Designing a minibinder against Eisenbergiella aspartate dehydrogenase

This site on aspartate dehydrogenase from Eisenbergiella poses a problem of mixed chemistry. A binder faces a loop rich in basic residues, strands bearing both hydrophobic and acidic side chains, and a helix carrying charges of either sign. It must cover the nonpolar groups without leaving buried charges or backbone atoms unpartnered. All structures and binding effects described here are computed, and none has been tested experimentally.

Target sequence, possibly one domain of the enzyme: MKLFRRKNEQEDHAWDGQQPAMKSSICTGETVAGFLDAGGKFQEIMLIAGEEDLAFFCRKYGLKKEEIKHIF

Starting binder, 89 residues: PSEFEIKKAELVRRFLELQESFRELAKKEPEMDNAWLNFNQYYLMLAKVESIEQIKEFRDFLKEELEEANKYDAIVIREGIKAAERVLN

Predicted structure:
């Protein structure tokens, strides 16, 4: 996979302890939810197209909306 | 707009429609939750595509993902491949 990386199915990737975050694109106006990894780099998890997507993200990862940091 | 911009916009529009459809399906079929999330992640990859050649690489990547997909992932991956091939046609 030269340009795109296959899904990692080798390890259970636990996001416990990592900072949940949301980042909005100036170019597209789209918002992506994810986590800041140990190096502080934003790791994208899913597009947030509305409240249902945000609720799903919070439910799946055991988060409260208030815990999510907004990144610019 | 360029040929690339037209094709990418069409592919993005189709992926967003599919994402909504798979979200609705996952409400009725909990086993589709992970497949819907994986499709969402494929969209994030598509959003970074910058050329027609990279659309082709994205299609080929999805074909490789299909080879190892479980039956739920295969449903969403096949639709993604079909959409990509349509804009490349």
């Amino acid at each position: 996979m030269k340009l795109f990386r296959r899904k990692n199915e080798q390890e259970d990737h636990a996001w416990d302890g990592q900072q949940p975050a949301m980042k909005s694109s100036i170019c597209t106006g789209e918002t992506v939810a994810g986590f800041l990894d140990a190096g502080g780099k934003f790791q994208e998890i899913m597009l947030i197209a509305g409240e249902e997507d945000l609720a799903f993200f919070c439910r799946k990862y055991g988060l409260k909306k208030e815990e999510i940091k907004h990144i610019f | 707009p360029s040929e690339f911009e037209i094709k990418k916009a069409e592919l993005v529009r189709r992926f967003l429609e599919l994402q909504e459809s798979f979200r609705e399906l996952a409400k009725k079929e909990p086993e589709m939750d992970n497949a819907w999330l994986n499709f969402n992640q494929y969209y994030l990859m598509l959003a970074k595509v910058e050329s027609i050649e990279q659309i082709k690489e994205f299609r080929d990547f999805l074909k490789e993902e299909l080879e190892e997909a479980n039956k739920y992932d295969a449903i969403v991956i096949r639709e993604g491949i079909k959409a990509a091939e349509r804009v490349l046609n």

Binder helix 1 faces target Glu52 and Asp53, while helix 2 runs from target Phe56 and Lys60 across the strands around Met46. Helices 3 and 4 meet the target's N-terminal segment, Leu3 to Lys7. Each round modifies the best design so far and is compared with it.

Round 1. The substitution p.Glu68Arg, in helix 3, leaves predicted binding about the same. A salt bridge to target Arg6 gives way to packing between like charges, suggesting that this bridge contributes little. The starting design is retained.

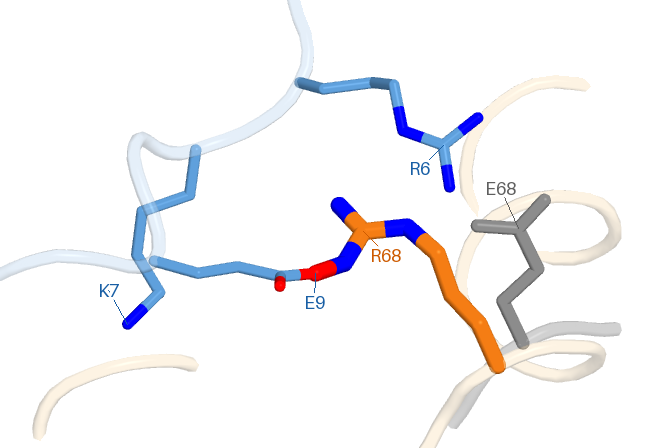
The p.Glu68Arg site, with the old side chain in gray, the new one in orange, and target Arg6, Lys7 and Glu9 in blue. Here and below, any dashes link polar atoms that lie close in one sampled model; a bond that most other predictions lack is treated as absent in the text.

Round 2. The combination p.Leu44Trp/p.Met45Leu/p.Glu65Tyr/p.Glu68Asp, in helices 2 and 3, gives a far poorer predicted binder and is discarded. Previously, binder Leu44 rested against target Val32, Glu44 and Met46, binder Met45 touched target Phe4, and the helix 3 glutamates paired with target Arg6. The variant cannot be placed reliably on the target. Crowding by tryptophan or loss of charge pairing is plausible, but neither is isolated.

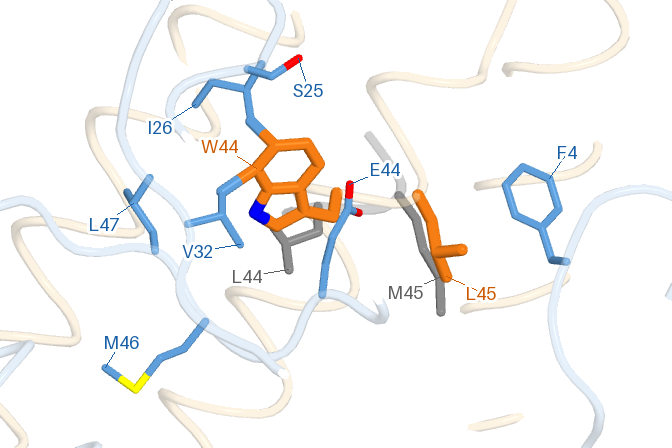
The substitutions p.Leu44Trp/p.Met45Leu beside target Phe4, Val32, Glu44 and Met46.

Round 3. In helix 1, p.Gln19Arg is predicted to improve binding greatly and is carried forward. Glutamine only grazed target Leu47. Arginine lies against that residue, hydrogen-bonds to its backbone and forms a salt bridge with target Asp53. Its long aliphatic stem and charged tip appear to suit this mixed surface, outweighing some packing lost by binder Trp36, Leu37 and Asn40.

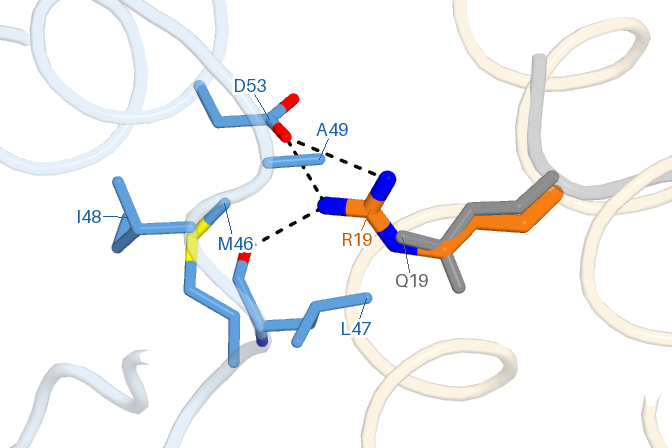
The p.Gln19Arg site with target Leu47, Ala49 and Asp53.

Round 4. With p.Glu24Asp/p.Tyr42Asn/p.Phe58Met/p.Phe61Trp, spanning helices 1 to 3, predicted binding is essentially unchanged, and the set is not kept. Binder Asp24 still puts negative charge near target Glu52, and Asn42 gives up only a marginal contact with target Lys7. Binder Met58 and Trp61 continue to cover target Phe4, although position 61 loses touch with target Arg6.

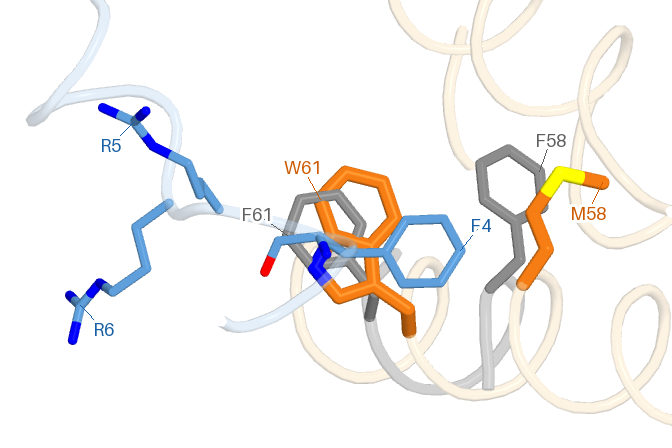
The substitutions p.Phe58Met/p.Phe61Trp beside target Phe4, Arg5 and Arg6.

Round 5. The pair p.Ala26Tyr/p.Asn38Leu, in helices 1 and 2, makes a better predicted binder and is adopted. Tyrosine reaches target Phe56, where alanine made no lasting contact, while leucine maintains packing against target Lys7. Binder Asp33 and Leu37 also gain contacts with target Lys60. The aromatic contact is an attractive explanation, but neither substitution is tested alone.

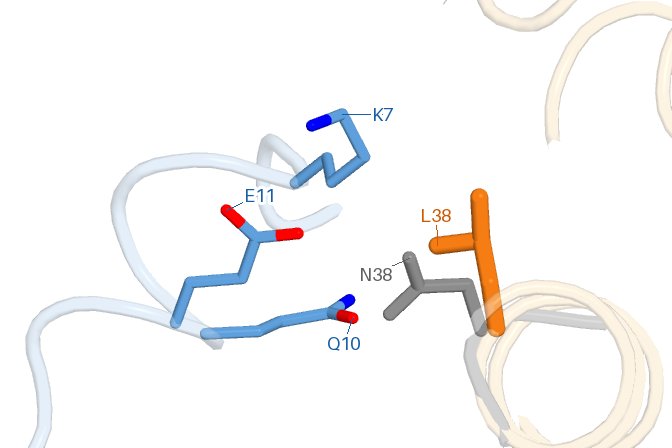
The p.Asn38Leu site with target Lys7, Gln10 and Glu11.

Round 6. Predicted binding is much weaker with p.Gln41Leu, in helix 2, and the variant is set aside. The side chain shifts its contact from target Gln10 to Ile45, and binder Asp33 switches its salt bridge from target Lys60 to Arg59. These modest rearrangements do not readily explain so large a loss.

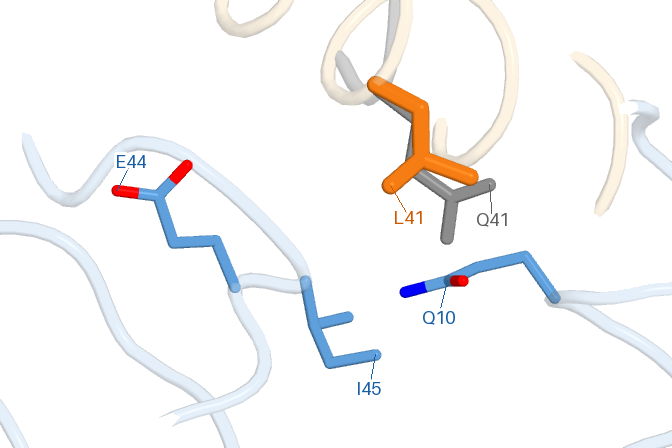
The p.Gln41Leu site with target Gln10, Glu44 and Ile45.

Round 7. The set p.Arg23Glu/p.Leu25Ile/p.Leu37Phe/p.Glu65Gln, across helices 1 to 3, is predicted to impair binding severely and is dropped. No dependable model of the complex emerges. Binder Arg23 had paired with target Glu52 and Asp53, which would probably repel glutamate. However, the set also enlarges binder Leu37 beside target Met46 and Phe56 and neutralizes binder Glu65 beside target Arg6, so the cause is unresolved. Position 25 had no stable target contact.

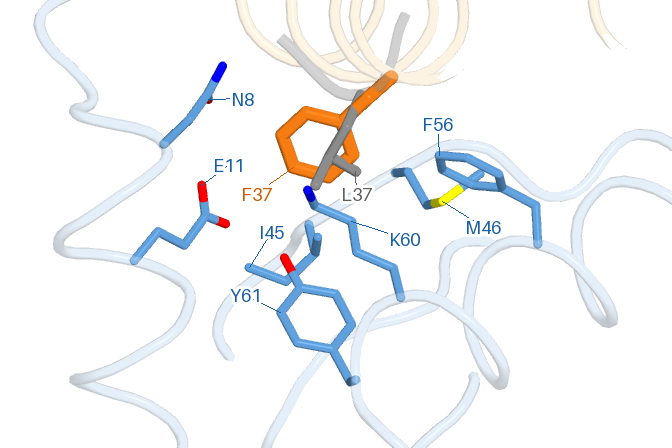
The p.Leu37Phe site with target Met46, Phe56 and Lys60.

Round 8. In helix 3, p.Glu57Asp/p.Phe58Met makes little difference to predicted binding and is not retained. Position 57 stays at the fringe of the interface, and methionine again replaces phenylalanine against target Phe4. An aromatic ring seems unnecessary at binder position 58.

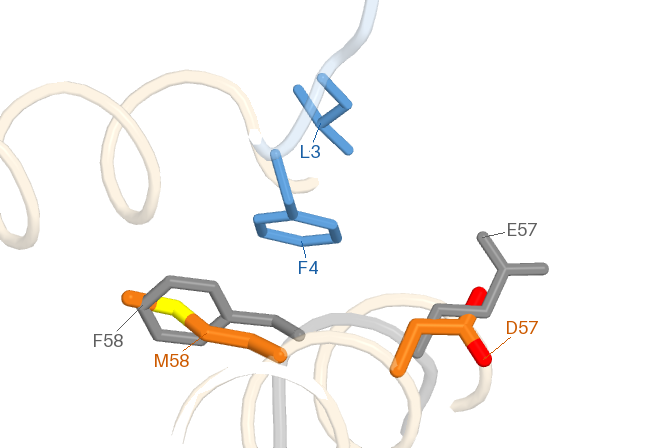
The substitutions p.Glu57Asp/p.Phe58Met beside target Leu3 and Phe4.

Round 9. The variant p.Leu38Lys/p.Phe58Leu, altered in helices 2 and 3, is a comparable predicted binder, so the best design so far stands. Binder Leu58 still covers target Phe4, whereas position 38 loses its contact with target Lys7. That tolerance hints that binder Tyr26 mattered more than Leu38 in round 5.

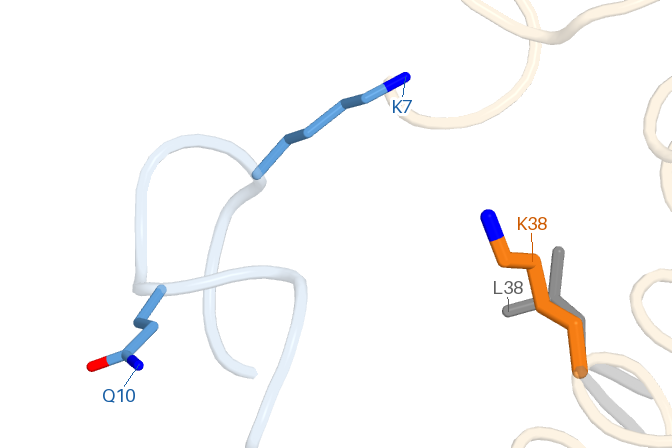
The p.Leu38Lys site with target Lys7 and Gln10.

Round 10. Introducing p.Asp33Leu/p.Lys48Leu into helix 2 makes predicted binding far weaker, and the pair is rejected. Binder Asp33 had formed a salt bridge with target Lys60, as had binder Lys48 with target Glu44. Leucine can sustain neither, which may explain the loss, although the variant's placement is too uncertain to show new contacts.

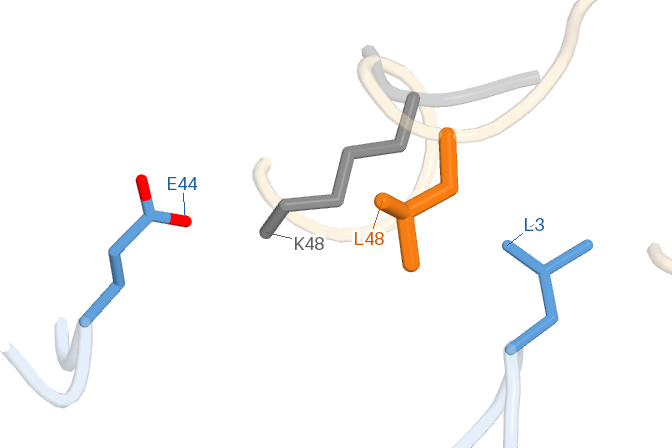
The p.Lys48Leu site, overlaid on the earlier design's pose, with target Leu3 and Glu44.

Round 11. The helix 2 substitution p.Ala47Lys yields a much poorer predicted binder and is not kept. Alanine had no persistent target contact, and the lysine variant has no trustworthy bound arrangement. A long, charged side chain may be hard to fit among the present neighbors, but the contacts establish no cause.

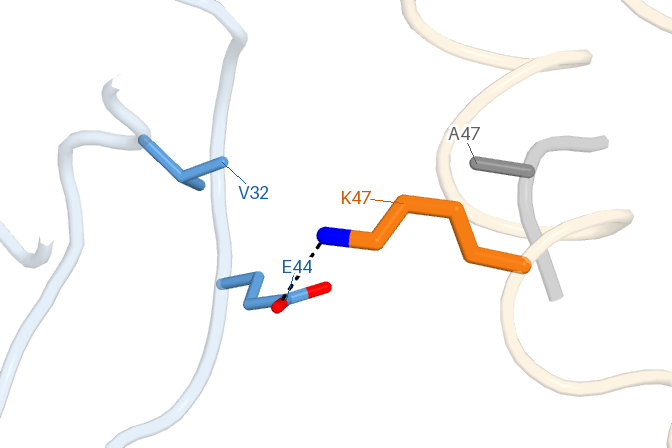
The p.Ala47Lys site with target Val32 and Glu44.

Round 12. Predicted binding holds roughly steady with p.Arg23Lys, in helix 1, and arginine stays. Lysine preserves the salt bridge to target Asp53 but not that to Glu52, while binder Asn40 and Gln41 gain hydrogen bonds to the target's strand backbone. Either positive side chain appears adequate.

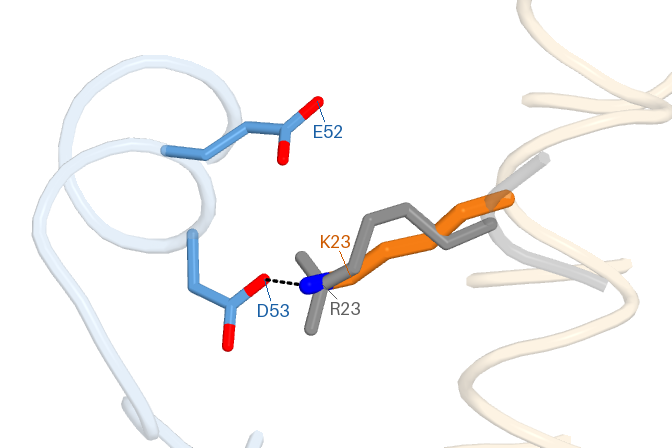
The p.Arg23Lys site with target Glu52 and Asp53.

Round 13. Together, p.Trp36Phe/p.Gln41Leu/p.Met45Asn/p.Ala47Lys, all in helix 2, are predicted to improve binding and are carried forward. The smaller binder Phe36 keeps contact with target Phe56 but releases target Met46, and binder Leu41 lies against target Arg5 and Gln10. Binder Asn45 still touches target Phe4 and adds a hydrogen bond to the backbone of target Arg5. Binder Lys47 pairs with target Glu30, while binder Lys48 leaves target Glu44 for Leu3. The substitutions at 41 and 47 were each very damaging alone, so their effects seem to depend on their neighbors. No single change can take the credit.

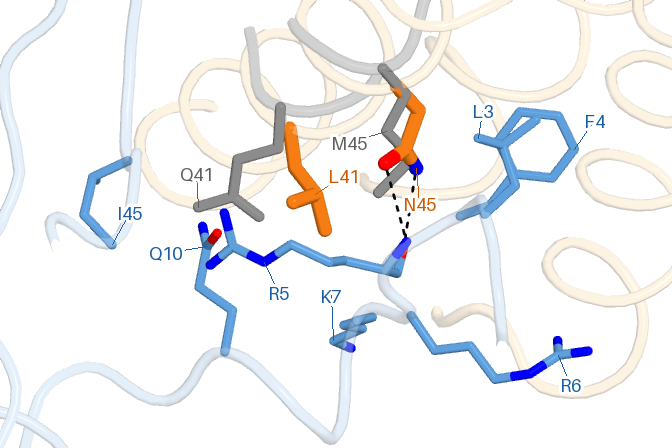
The substitutions p.Gln41Leu/p.Met45Asn beside target Phe4, Arg5, Gln10 and Ile45.

Round 14. A far poorer predicted binder results from p.Leu37Phe/p.Phe61His, in helices 2 and 3, and it is discarded. Binder Phe37 keeps leucine's partners and also reaches target Gln10, Ile45 and Tyr61. Binder His61 trades packing against target Arg5 for a hydrogen bond to its backbone, and binder Asp33 loses its bridge to target Lys60. Excess bulk at 37 or greater polarity at 61 could be responsible, despite the added contacts.

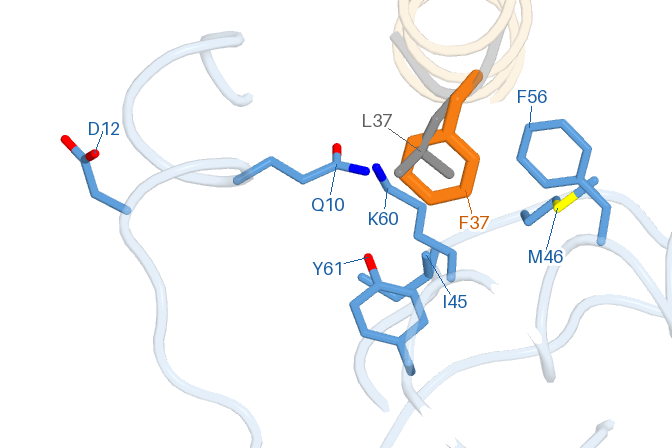
The p.Leu37Phe site with target Gln10, Ile45, Met46, Phe56, Lys60 and Tyr61.

Round 15. In helix 2, p.Asn34Ala/p.Asn45Phe is predicted to impair binding and is not adopted. Alanine gives up the hydrogen bond to target Lys60. Phenylalanine touches target Leu3 and Phe4 but forfeits the bond to the backbone of target Arg5. The extra nonpolar contact apparently fails to repay these losses and the reduced packing nearby.

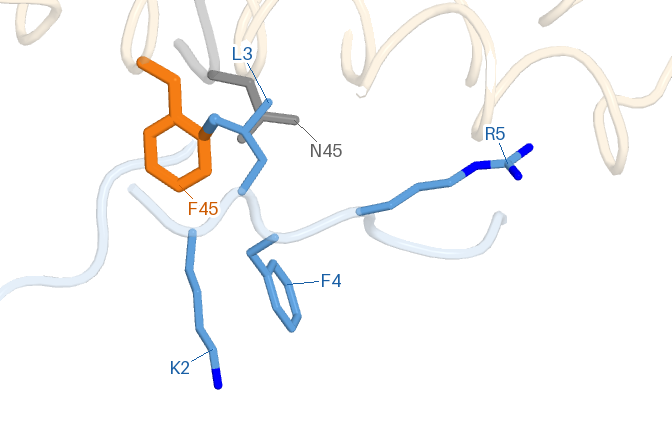
The p.Asn45Phe site with target Leu3, Phe4 and Arg5.

Round 16. Predicted binding is weaker with p.Leu41Asn, in helix 2, so leucine remains. Leucine rested against target Arg5 and Gln10, whereas asparagine merely brushes target Arg5, Glu44 and Ile45. Binder Asn45 also loses its backbone partner, suggesting that packing at position 41 helps to seat the target loop.

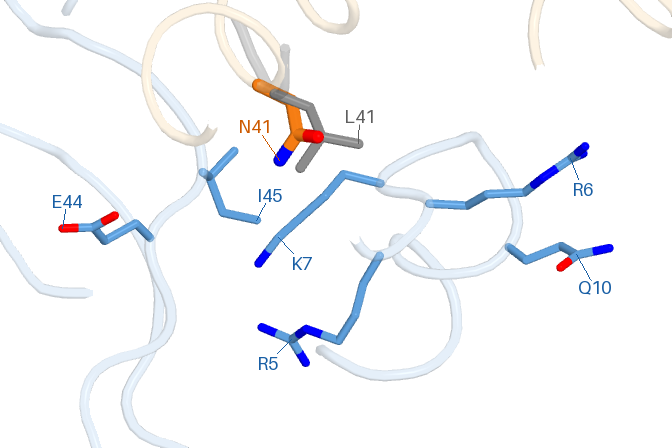
The p.Leu41Asn site with target Arg5, Gln10, Glu44 and Ile45.

Round 17. The pair p.Leu41Thr/p.Asp73Gln, in helices 2 and 4, has no appreciable effect on predicted binding and is not kept. Threonine, with its methyl and hydroxyl groups, maintains packing against target Arg5 and hydrogen-bonds to target Gln10. Position 73 exchanges a salt bridge with target Lys7 for a hydrogen bond to target Glu11. These exchanges may roughly balance.

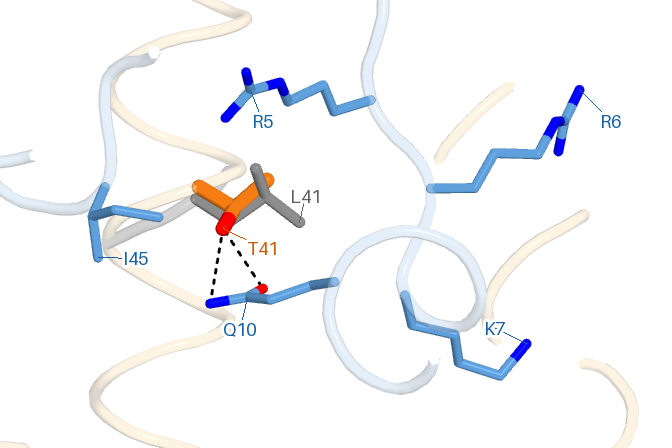
The p.Leu41Thr site with target Arg5, Lys7 and Gln10.

The best design overall comes from round 13 and is a far better predicted binder than the start. It carries p.Gln19Arg/p.Ala26Tyr/p.Trp36Phe/p.Asn38Leu/p.Gln41Leu/p.Met45Asn/p.Ala47Lys.

Final sequence: PSEFEIKKAELVRRFLELRESFRELYKKEPEMDNAFLLFNLYYLNLKKVESIEQIKEFRDFLKEELEEANKYDAIVIREGIKAAERVLN

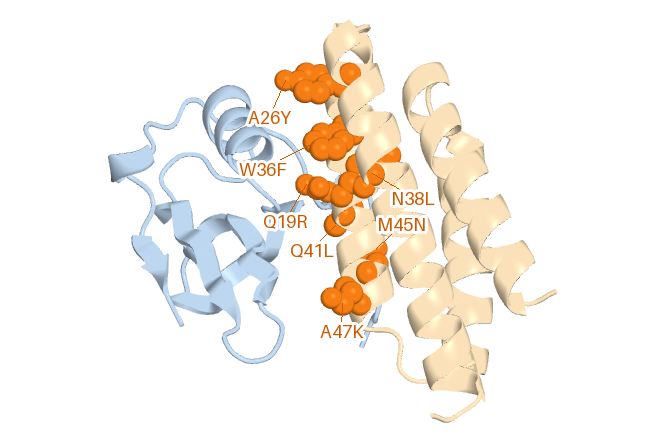
The final complex, with the target in pale blue, the binder in pale orange, and side chains that differ from the start as orange spheres.

The predictions favor positive side chains at binder positions 19 and 23, facing the acidic patch around target Asp53, with Arg19 the clearest individual gain. They favor nonpolar cover for target Phe56 from binder Tyr26, Phe36 and Leu37, and the best design retains binder Leu44 against the strands and Phe61 against target Phe4. Position 58 accepts phenylalanine, methionine or leucine. Around this packing, the favored design offers polar partners: binder Asp33 and Asn34 for target Lys60, and binder Glu65 for target Arg6. In helix 2, Leu41, Asn45 and Lys47 are favored as a group with Phe36, and threonine may also serve at 41.

The predictions argue against introducing binder Leu41 or Lys47 alone, and against asparagine at 41. With less certainty, because the substitutions came in groups, they also disfavor large aromatics at 37, 44 and 45, histidine at 61, negative charge at 23, and removal of the polar partners of target Lys60.